Engineer: The target is a pentapeptide repeat-containing protein from Caulobacteraceae, possibly just one domain of it: MSGNAAPSAARRRIDQQELDAICARHDRLWQAKPGGARAVFAWLDLSGLSLVGRNLADADFAAANLIGADLSGAKLDNATFFGADMQDVLLVEAKQRNDT

The starting binder is a nanobody: QVQLVESGGGLVQAGGSLRLSCAASGSIFNLHSMGWYRQAPGKQREVVATSHNNGYTYYADSVKGRFTISRDNDKNTVDLQMNNLKPEDTADYYCRARERLSTGRWQLYWGQGTQVTVSS

The two are predicted to dock like this:
């Protein structure tokens, strides 16, 4: 739950526990289990956090701060990164399915 | 800068165990993560297990329940206990560490690799 309205340029910082919870709900969606929800990281500050090996297909990273985040081994098919800060992001073995 | 030194690789029979160890040395500022990757001949390098300072631990599906990563942040070491080894685990195993420098940039370090061969 986001707090009161922040300045429009600010990104809300989350910690690894919240990140893991978002990813867990996303996993449940892909498994057709109750309580699933697509991962939406838009306008969040995820800098330096770990997303190693997560299934993030269709995840929304629009305008996220991903500086120094580790996405090694992540599945990123159809994930959206428009406007995201991706300096120093690790993408070793990250997979993104090419749509034709 | 930071040097990573791996040890513990070798030849082992299927069903056996090995413990890999990696020690970081040098001018260490702040190691955020350490982990193990592997590369079998003719295959792409893959993540095996990682340990992040924030408590996040990852294991590849192929090794869950068999491999255990452990990290000592005071000594800047990371170990990989590999149990119930299979021929499919045969690969060069690489230690990786990541540090956020005082400049705000992120620096990546790789070890030289240690060979693990699992015979049937």
């Amino acid at each position: 739950m986001s707090g009161n309205a922040a300045p429009s340029a600010a990104r809300r910082r989350i910690d690894q526990q919240e990140l893991d919870a978002i990813c867990a709900r996303h996993d449940r969606l892909w498994q057709a289990k109750p309580g699933g929800a697509r991962a939406v990281f838009a306008w969040l500050d995820l800098s330096g956090l770990s997303l190693v090996g997560r299934n993030l297909a269709d995840a929304d990273f629009a305008a996220a701060n991903l500086i120094g985040a580790d996405l090694s081994g992540a599945k990123l098919d159809n994930a959206t990164f428009f406007g995201a800060d991706m300096q120093d992001v690790l993408l070793v073995e990250a997979k993104q399915r090419n749509d034709t | 800068q930071v040097q990573l030194v791996e040890s513990g690789g070798g030849l082992v029979q299927a069903g056996g165990s090995l413990r890999l160890s990696c020690a970081a040395s040098g001018s260490i500022f702040n190691l955020h993560s350490m982990g193990w990757y592997r590369q079998a001949p003719g295959k792409q390098r893959e993540v095996v297990a990682t340990s992040h300072n924030n408590g996040y631990t990852y294991y590849a599906d192929s090794v869950k329940g068999r491999f255990t990563i452990s990290r000592d942040n005071d000594k800047n070491t990371v170990d990989l206990q590999m149990n119930n080894l299979k021929p499919e685990d045969t690969a060069d195993y690489y230690c990786r560490a990541r540090e956020r420098l005082s400049t705000g940039r992120w620096q990546l370090y790789w070890g030289q690799g240690t060979q693990v061969t699992v015979s049937s």

How does it sit?

Analyst: Mostly against the target's loops. Structures and outcomes here are all computed, with each edit judged from a predicted interface rather than measured. Numbering runs sequentially along each chain, not by an antibody scheme.

The binder's CDR2 meets the target's helical residues Q16 and D20 and its loop from G48 to G53. CDR3 covers target I67, G68 and L90, with binder R96 and R105 forming salt bridges to target D70 and D88, respectively. The framework joins in too, with Y37 and V47 reaching target V52, S72, V92 and E93.

Engineer: The first variant has Y56→A and R96→G. Y56 lies against target Q16, D20 and S50 and hydrogen-bonds to the V52 backbone, while R96 pairs with target D70 and touches L90. What happens?

Analyst: The calculation strongly disfavors it and finds no reliable placement for the binder. Losing a broad ring and a salt bridge together probably removes too much, though their shares can't be separated.

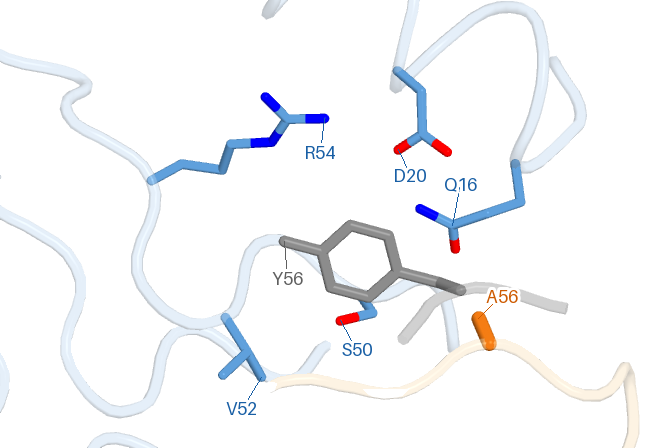
Y56→A near target Q16, D20, S50 and V52, with the old side chain gray, the new one orange and target residues blue, as in all close-ups. The close-ups each come from a single predicted structure, whose polar contacts are dashed; the description keeps to bonds found in a majority of the models.

Engineer: What about Y56→R with N54→S? Binder N54 hydrogen-bonds to target Q16, next to the patch Y56 covers.

Analyst: That comes out ahead in the prediction and becomes the best design so far. Binder S54 still touches Q16, without the hydrogen bond. R56 keeps the Q16 contact and the bond to the V52 backbone, and adds a salt bridge to target D20 and a hydrogen bond to S50. These may outweigh the nearby positive charge of target R54, but either edit could be responsible.

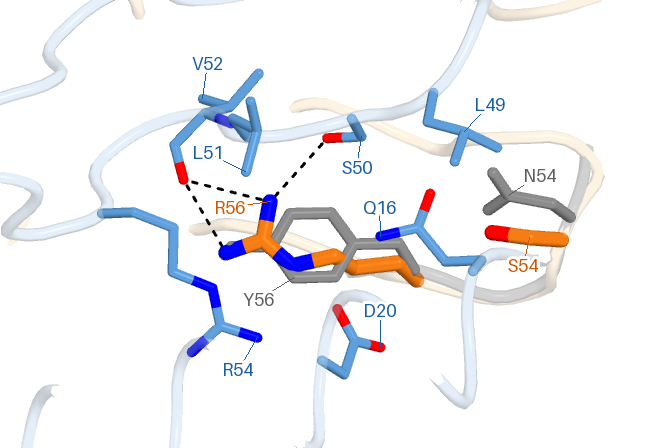
Y56→R and N54→S near target Q16, D20, S50, V52 and R54.

Engineer: On that design, take W106→S. The tryptophan spreads over target G48, I67, G68 and D88, and its backbone hydrogen-bonds to D88.

Analyst: Computed binding goes down sharply, and the docking becomes uncertain. Glycines leave the target's backbone exposed for a flat ring to rest on, and serine is presumably too small to cover it.

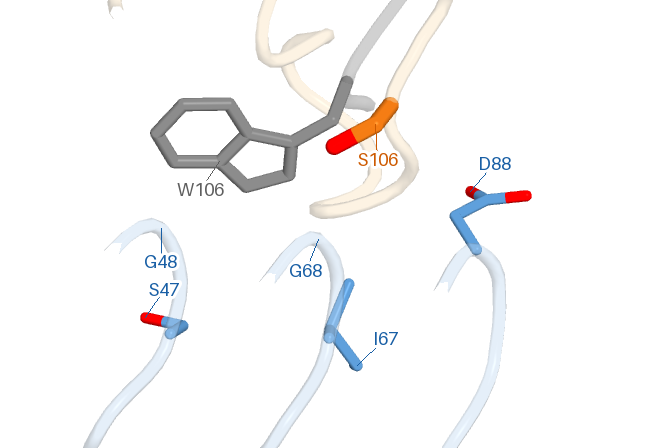
W106→S near target G48, I67, G68 and D88.

Engineer: Now H52→E, S54→K, Y58→L and L108→V. Binder H52 hydrogen-bonds to the target's G48 backbone and touches L49 and S50. Binder S54 meets target Q16, Y58 lies over V52 and G53, and L108 contacts L90.

Analyst: The variant underperforms badly in silico, with no trustworthy arrangement of the pair. Glutamate can't normally donate a hydrogen bond as histidine can, and leucine lacks tyrosine's flat face, but neither can be singled out.

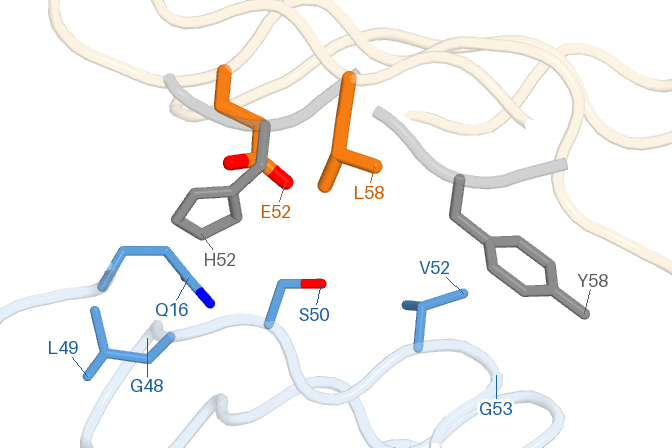
H52→E and Y58→L near target G48, L49, S50, V52 and G53.

Engineer: And H32→T, H52→I, Y58→L and W106→N? Binder H32 only grazes target G48; the others are the rings on the G48 to G53 loop and the I67 and G68 patch.

Analyst: Together they are predicted to weaken binding greatly, and the model can't settle on a complex. Stripping rings from several contact sites at once is a plausible cause.

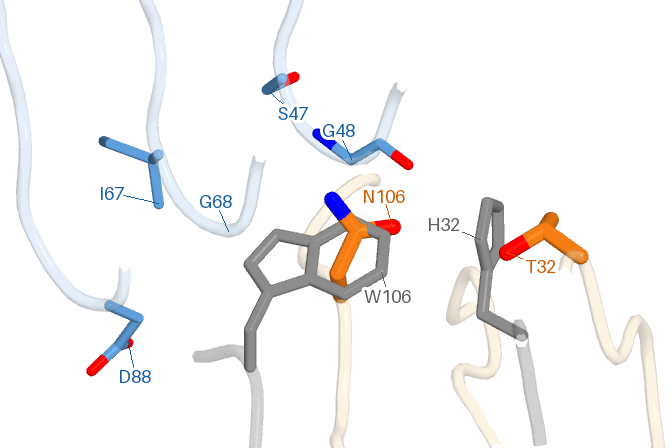
W106→N and H32→T near target G48, I67, G68 and D88.

Engineer: Next is T50→K with L108→H. Binder T50 just brushes target V52, and L108 rests on target L90.

Analyst: This falls far behind in the prediction, without a dependable binding position. A long, charged lysine may not fit where threonine sits, or histidine may suit L90 poorly.

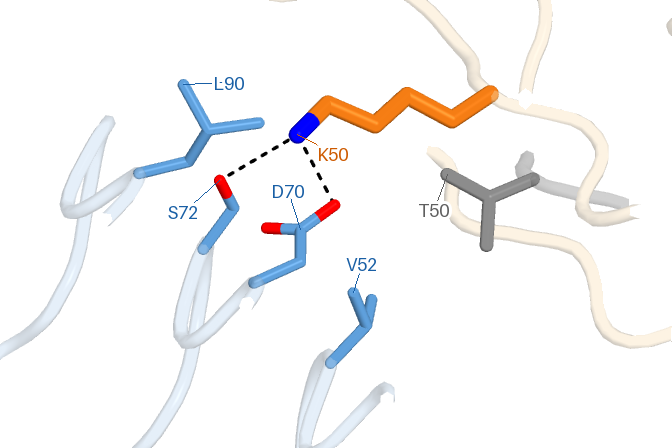
T50→K near target V52, D70, S72 and L90.

Engineer: What does Y58→R do alone, replacing the ring over target V52 and G53?

Analyst: It is heavily disfavored by the calculation, and the binder's placement is unresolved. A valine and a glycine offer no charge for arginine to pair with, so the ring probably suits them better.

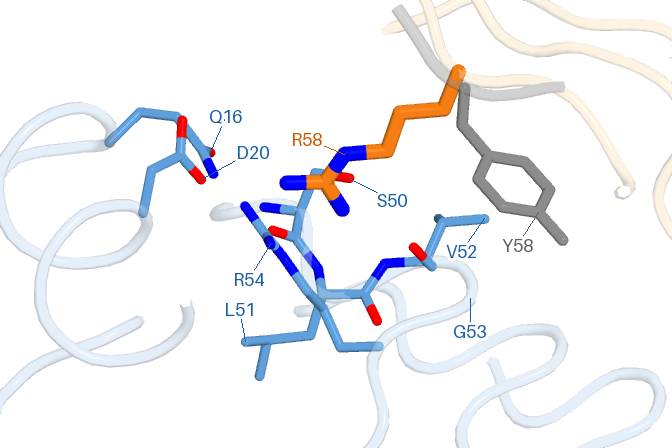
Y58→R near target V52, G53 and R54, with the variant laid onto the earlier design's pose.

Engineer: And Y58→S, a small, uncharged side chain at that same spot?

Analyst: Computed binding again drops steeply, with no convincing complex. A hydroxyl alone doesn't stand in for tyrosine, which suggests that covering target V52 and G53 is what matters.

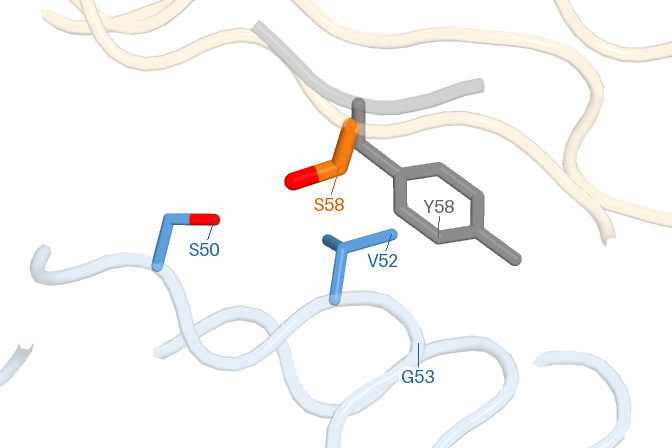
Y58→S near target S50, V52 and G53.

Engineer: Consider H52→F and L108→I, at the hydrogen bond to target G48 and the contact with target L90.

Analyst: Conservative as they look, the pair underperforms by a wide margin in silico and yields no reliable docking. Phenylalanine keeps a ring but can't make histidine's hydrogen bond. That is a reasonable suspect, although isoleucine's different branching could contribute.

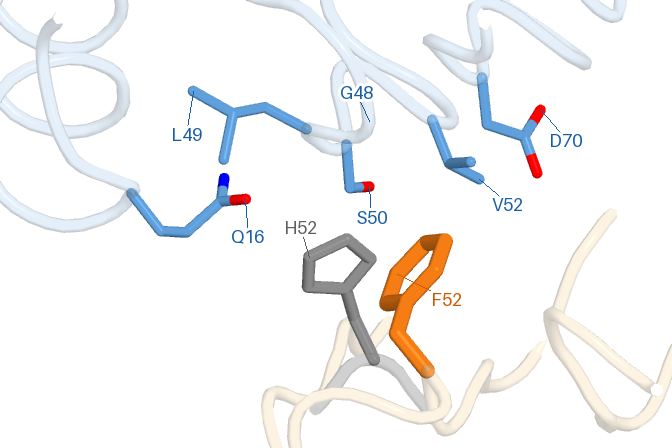
H52→F near target G48, L49 and S50.

Engineer: How about T50→V, S54→G, Y58→H and L108→G? Binder T50 and Y58 meet target V52, S54 meets Q16, and L108 meets L90.

Analyst: They are predicted to weaken binding substantially, leaving the binder's position in doubt. The glycines remove side chains and loosen the loops, while histidine is smaller and more polar than tyrosine. Any of that could matter.

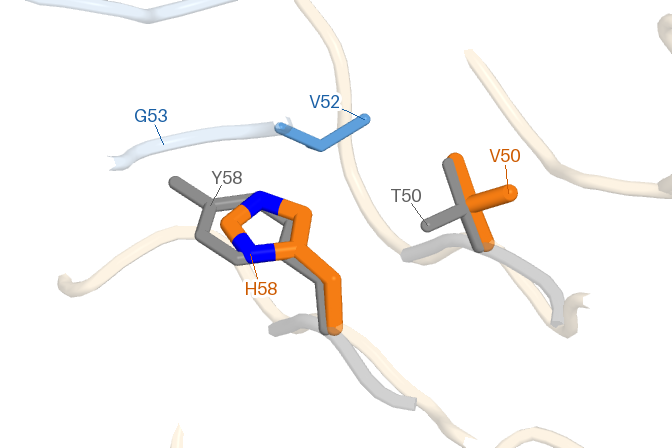
Y58→H and T50→V near target V52 and G53, with the variant laid onto the earlier design's pose.

Engineer: Suppose Y58→R, over target V52 and G53, comes with R105→N, at the salt bridge to target D88.

Analyst: That lands far behind in the prediction, again with no credible placement. Y58→R does as much alone, so this says little about binder R105.

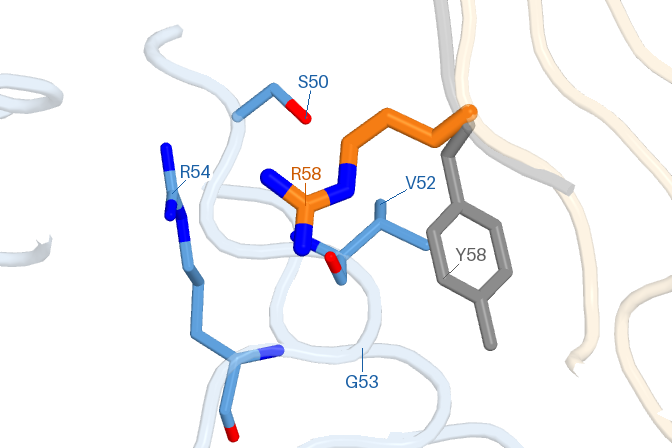
Y58→R near target S50, V52, G53 and R54, with the variant laid onto the earlier design's pose.

Engineer: Then Y58→F, R96→A, R98→M and L108→V. Binder R98 hydrogen-bonds to the backbone of target G68 and D88. Y58 covers target V52 and G53, R96 pairs with D70, and L108 touches L90.

Analyst: Computed binding goes down a long way, though there is a complex to inspect. F58 keeps the tyrosine's contacts. A96 has no lasting contact, M98 touches target G68 and L90 without hydrogen bonds, and V108 only skims D88 and L90. Binder Y37 also loses target S72. The missing arginine interactions are the likeliest cost, though they aren't isolated.

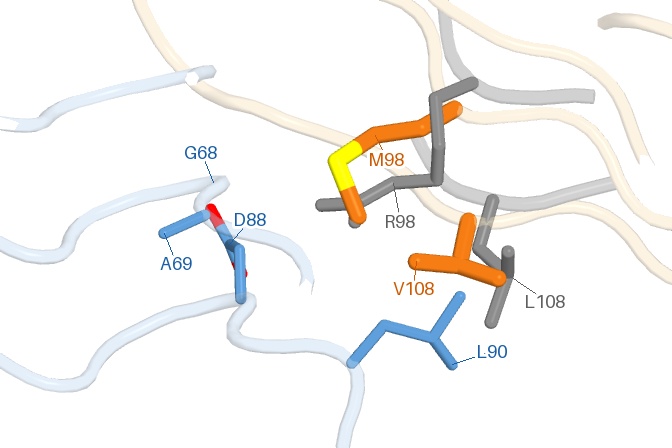
R98→M and L108→V near target G68, D88 and L90.

Engineer: What of R56→Y, R98→Y, R105→H and W106→V? Binder R56 pairs with target D20, and the other three all contact target D88, with R98 and W106 also on G68.

Analyst: The calculation disfavors this severely and can't place the binder with confidence. Tyrosine at 56 docks in the starting design, so I suspect the CDR3 edits, which remove both positive charge and the ring.

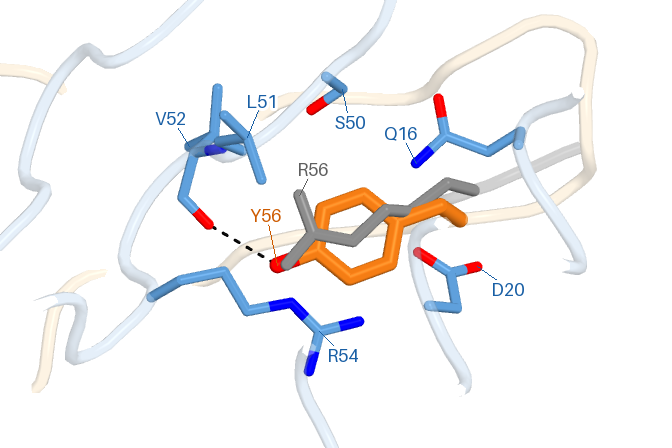
R56→Y near target Q16, D20, S50 and V52.

Engineer: Now T50→S and R105→Q, at the light touch on target V52 and the salt bridge to target D88.

Analyst: Computed binding is essentially unchanged, and the best design so far stays. Binder S50 still brushes V52, while Q105 makes no persistent contact. Elsewhere, binder R96 gains a hydrogen bond to target S72 and R45 one to E93, as contacts with V92 are lost. The salt bridge seems dispensable, or these shifts compensate.

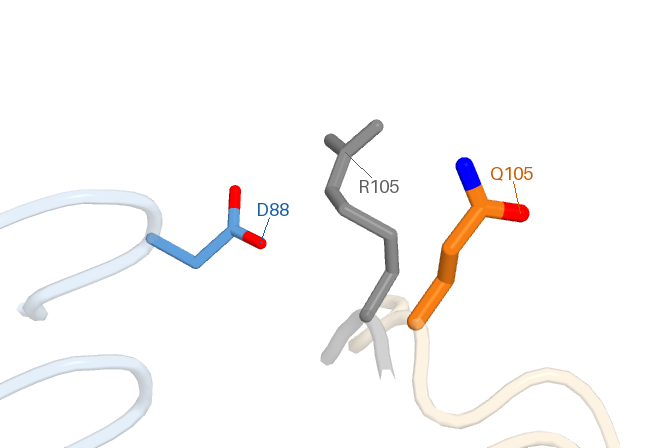
R105→Q near target D88.

Engineer: What about W106→F alone, on the patch of target G48, I67, G68 and D88?

Analyst: It outperforms in silico and becomes the best design so far. F106 still covers G48, I67 and G68 and keeps the backbone bond to D88, though it no longer lies against that residue. Binder H32 settles onto target G48 and R105 reaches Q87, while binder R100 nears the like-charged target R13. A smaller ring may cover enough while letting its neighbors close in.

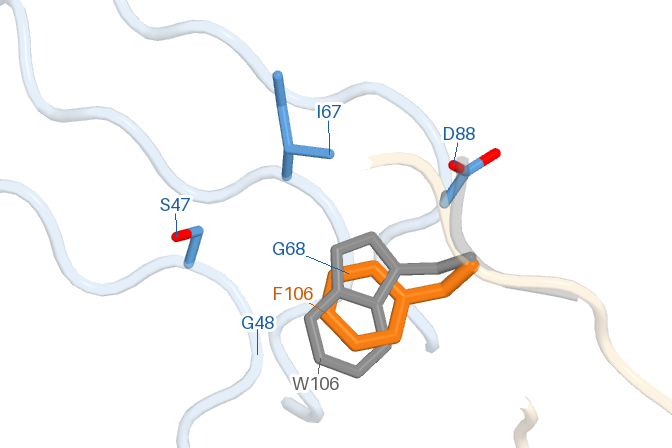
W106→F near target G48, I67, G68 and D88.

Engineer: From there, take N53→I, R56→V, F106→Y and L108→N. Binder N53 has no regular target contact. R56 bonds to target D20, S50 and V52, F106 covers the glycine patch, and L108 touches L90.

Analyst: The set is predicted to strengthen binding, so all four edits carry forward in the best design so far. I53 stays off the target, V56 touches only Q16, and N108 only grazes L90. Y106 regains the close contact with D88. The like-charge pairings of binder R56 with target R54 and binder R100 with target R13 disappear, which may help. Still, the contacts don't fully explain a gain that sacrifices a salt bridge, and no single edit earns the credit.

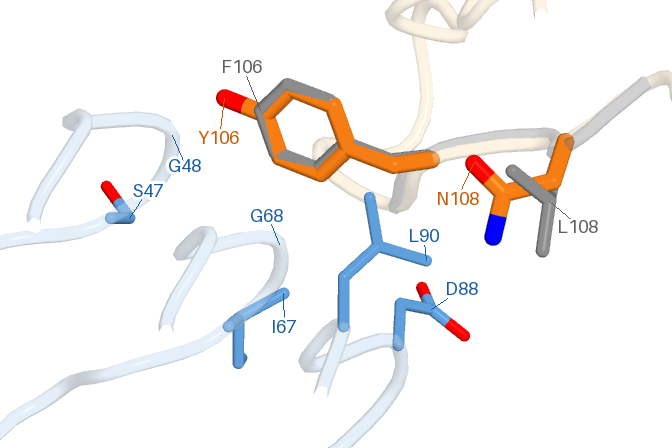
F106→Y and L108→N near target G48, I67, G68, D88 and L90.

Engineer: Next, H32→N, V56→Y, R98→Y and N108→E. Binder H32 now rests on target G48 and bonds to its backbone. V56 touches target Q16, R98 bonds to the G68 and D88 backbone, and N108 grazes L90.

Analyst: This comes out far behind in the prediction, despite new contacts. N32 keeps only the hydrogen bond. Y56 reaches target Q16, D20, S50 and R54, and E108 lies against L90. Y98 touches G68, D88 and L90 but loses the bond to G68, and framework contacts with target V92 and E93 are lost. Removing a positive charge and adding a negative one near target D70 and D88 may be the trouble.

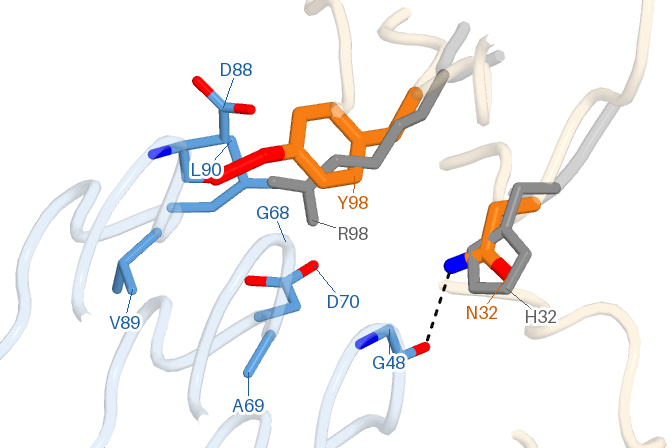
R98→Y and H32→N near target G48, G68, D70, D88 and L90.

Engineer: And H52→M alone? The histidine bonds to the target's G48 backbone and touches target S50.

Analyst: It is predicted to weaken binding markedly. M52 only skims target Q16, G48, L49 and S50, the hydrogen bond is gone, and binder S54 loses Q16. Histidine's compact, hydrogen-bonding ring probably holds CDR2 in place, which fits the variants carrying glutamate, isoleucine or phenylalanine there too.

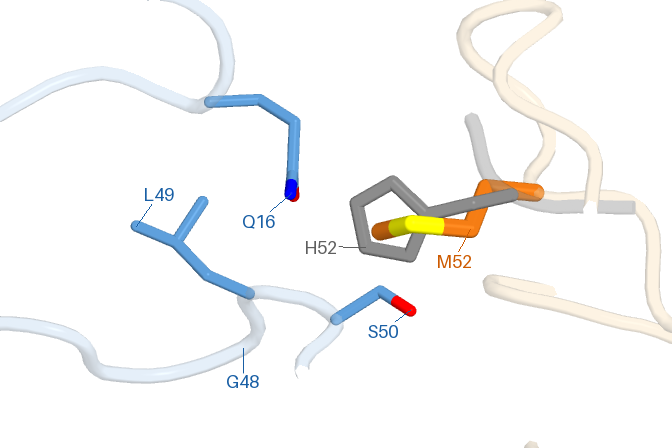
H52→M near target Q16, G48, L49 and S50.

Engineer: What about S54→N, restoring the starting residue beside target Q16?

Analyst: Computed binding goes down, plainly but not drastically. N54 touches Q16 as serine does, without recovering its original hydrogen bond. The contacts don't explain the difference; serine may simply fit more easily.

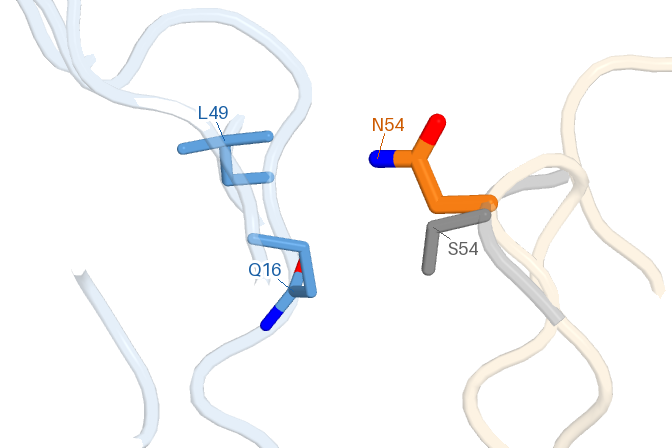
S54→N near target Q16 and L49.

Engineer: Which design is best overall?

Analyst: The one carrying N53→I, N54→S, Y56→V, W106→Y and L108→N relative to the start. It comes out far ahead of the starting design in the prediction, with a confidently modelled interface: QVQLVESGGGLVQAGGSLRLSCAASGSIFNLHSMGWYRQAPGKQREVVATSHISGVTYYADSVKGRFTISRDNDKNTVDLQMNNLKPEDTADYYCRARERLSTGRYQNYWGQGTQVTVSS

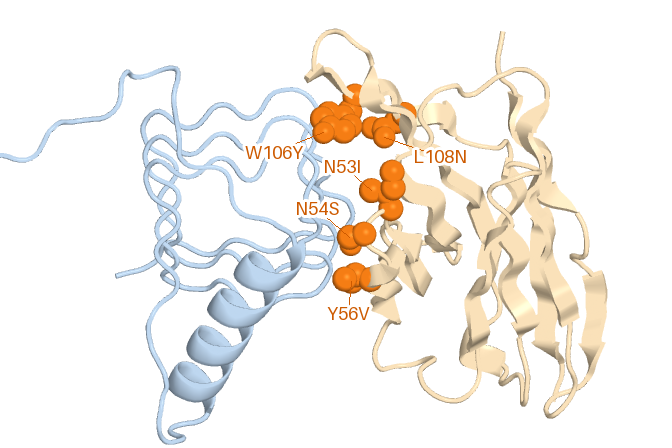
The whole final complex, with the target pale blue, the binder pale orange and side chains that differ from the start as orange spheres.

Engineer: So what does this target want from a binder?

Analyst: The predictions favor rings on its glycine-bearing loops. That means tyrosine at binder 58 over target V52 and G53, and an aromatic at 106 over target G48, I67 and G68, where phenylalanine beats tryptophan and the best design has tyrosine. They also favor histidine at 52, hydrogen-bonded to the target's G48 backbone.

Binder R96 and R98 look worth keeping for target D70 and the G68 and D88 backbone, though neither is edited alone. Framework residues Y37, R45, V47 and W110 complete the interface around target V52, S72 and V92.

Serine is preferred to asparagine at binder 54. There is more freedom at 56, 105 and 108, where a salt bridge or close contact can be given up in some combinations. The predictions argue against serine at 58 or 106, arginine at 58 and replacing H52, and more tentatively against making CDR3 less positive at 96 and 98.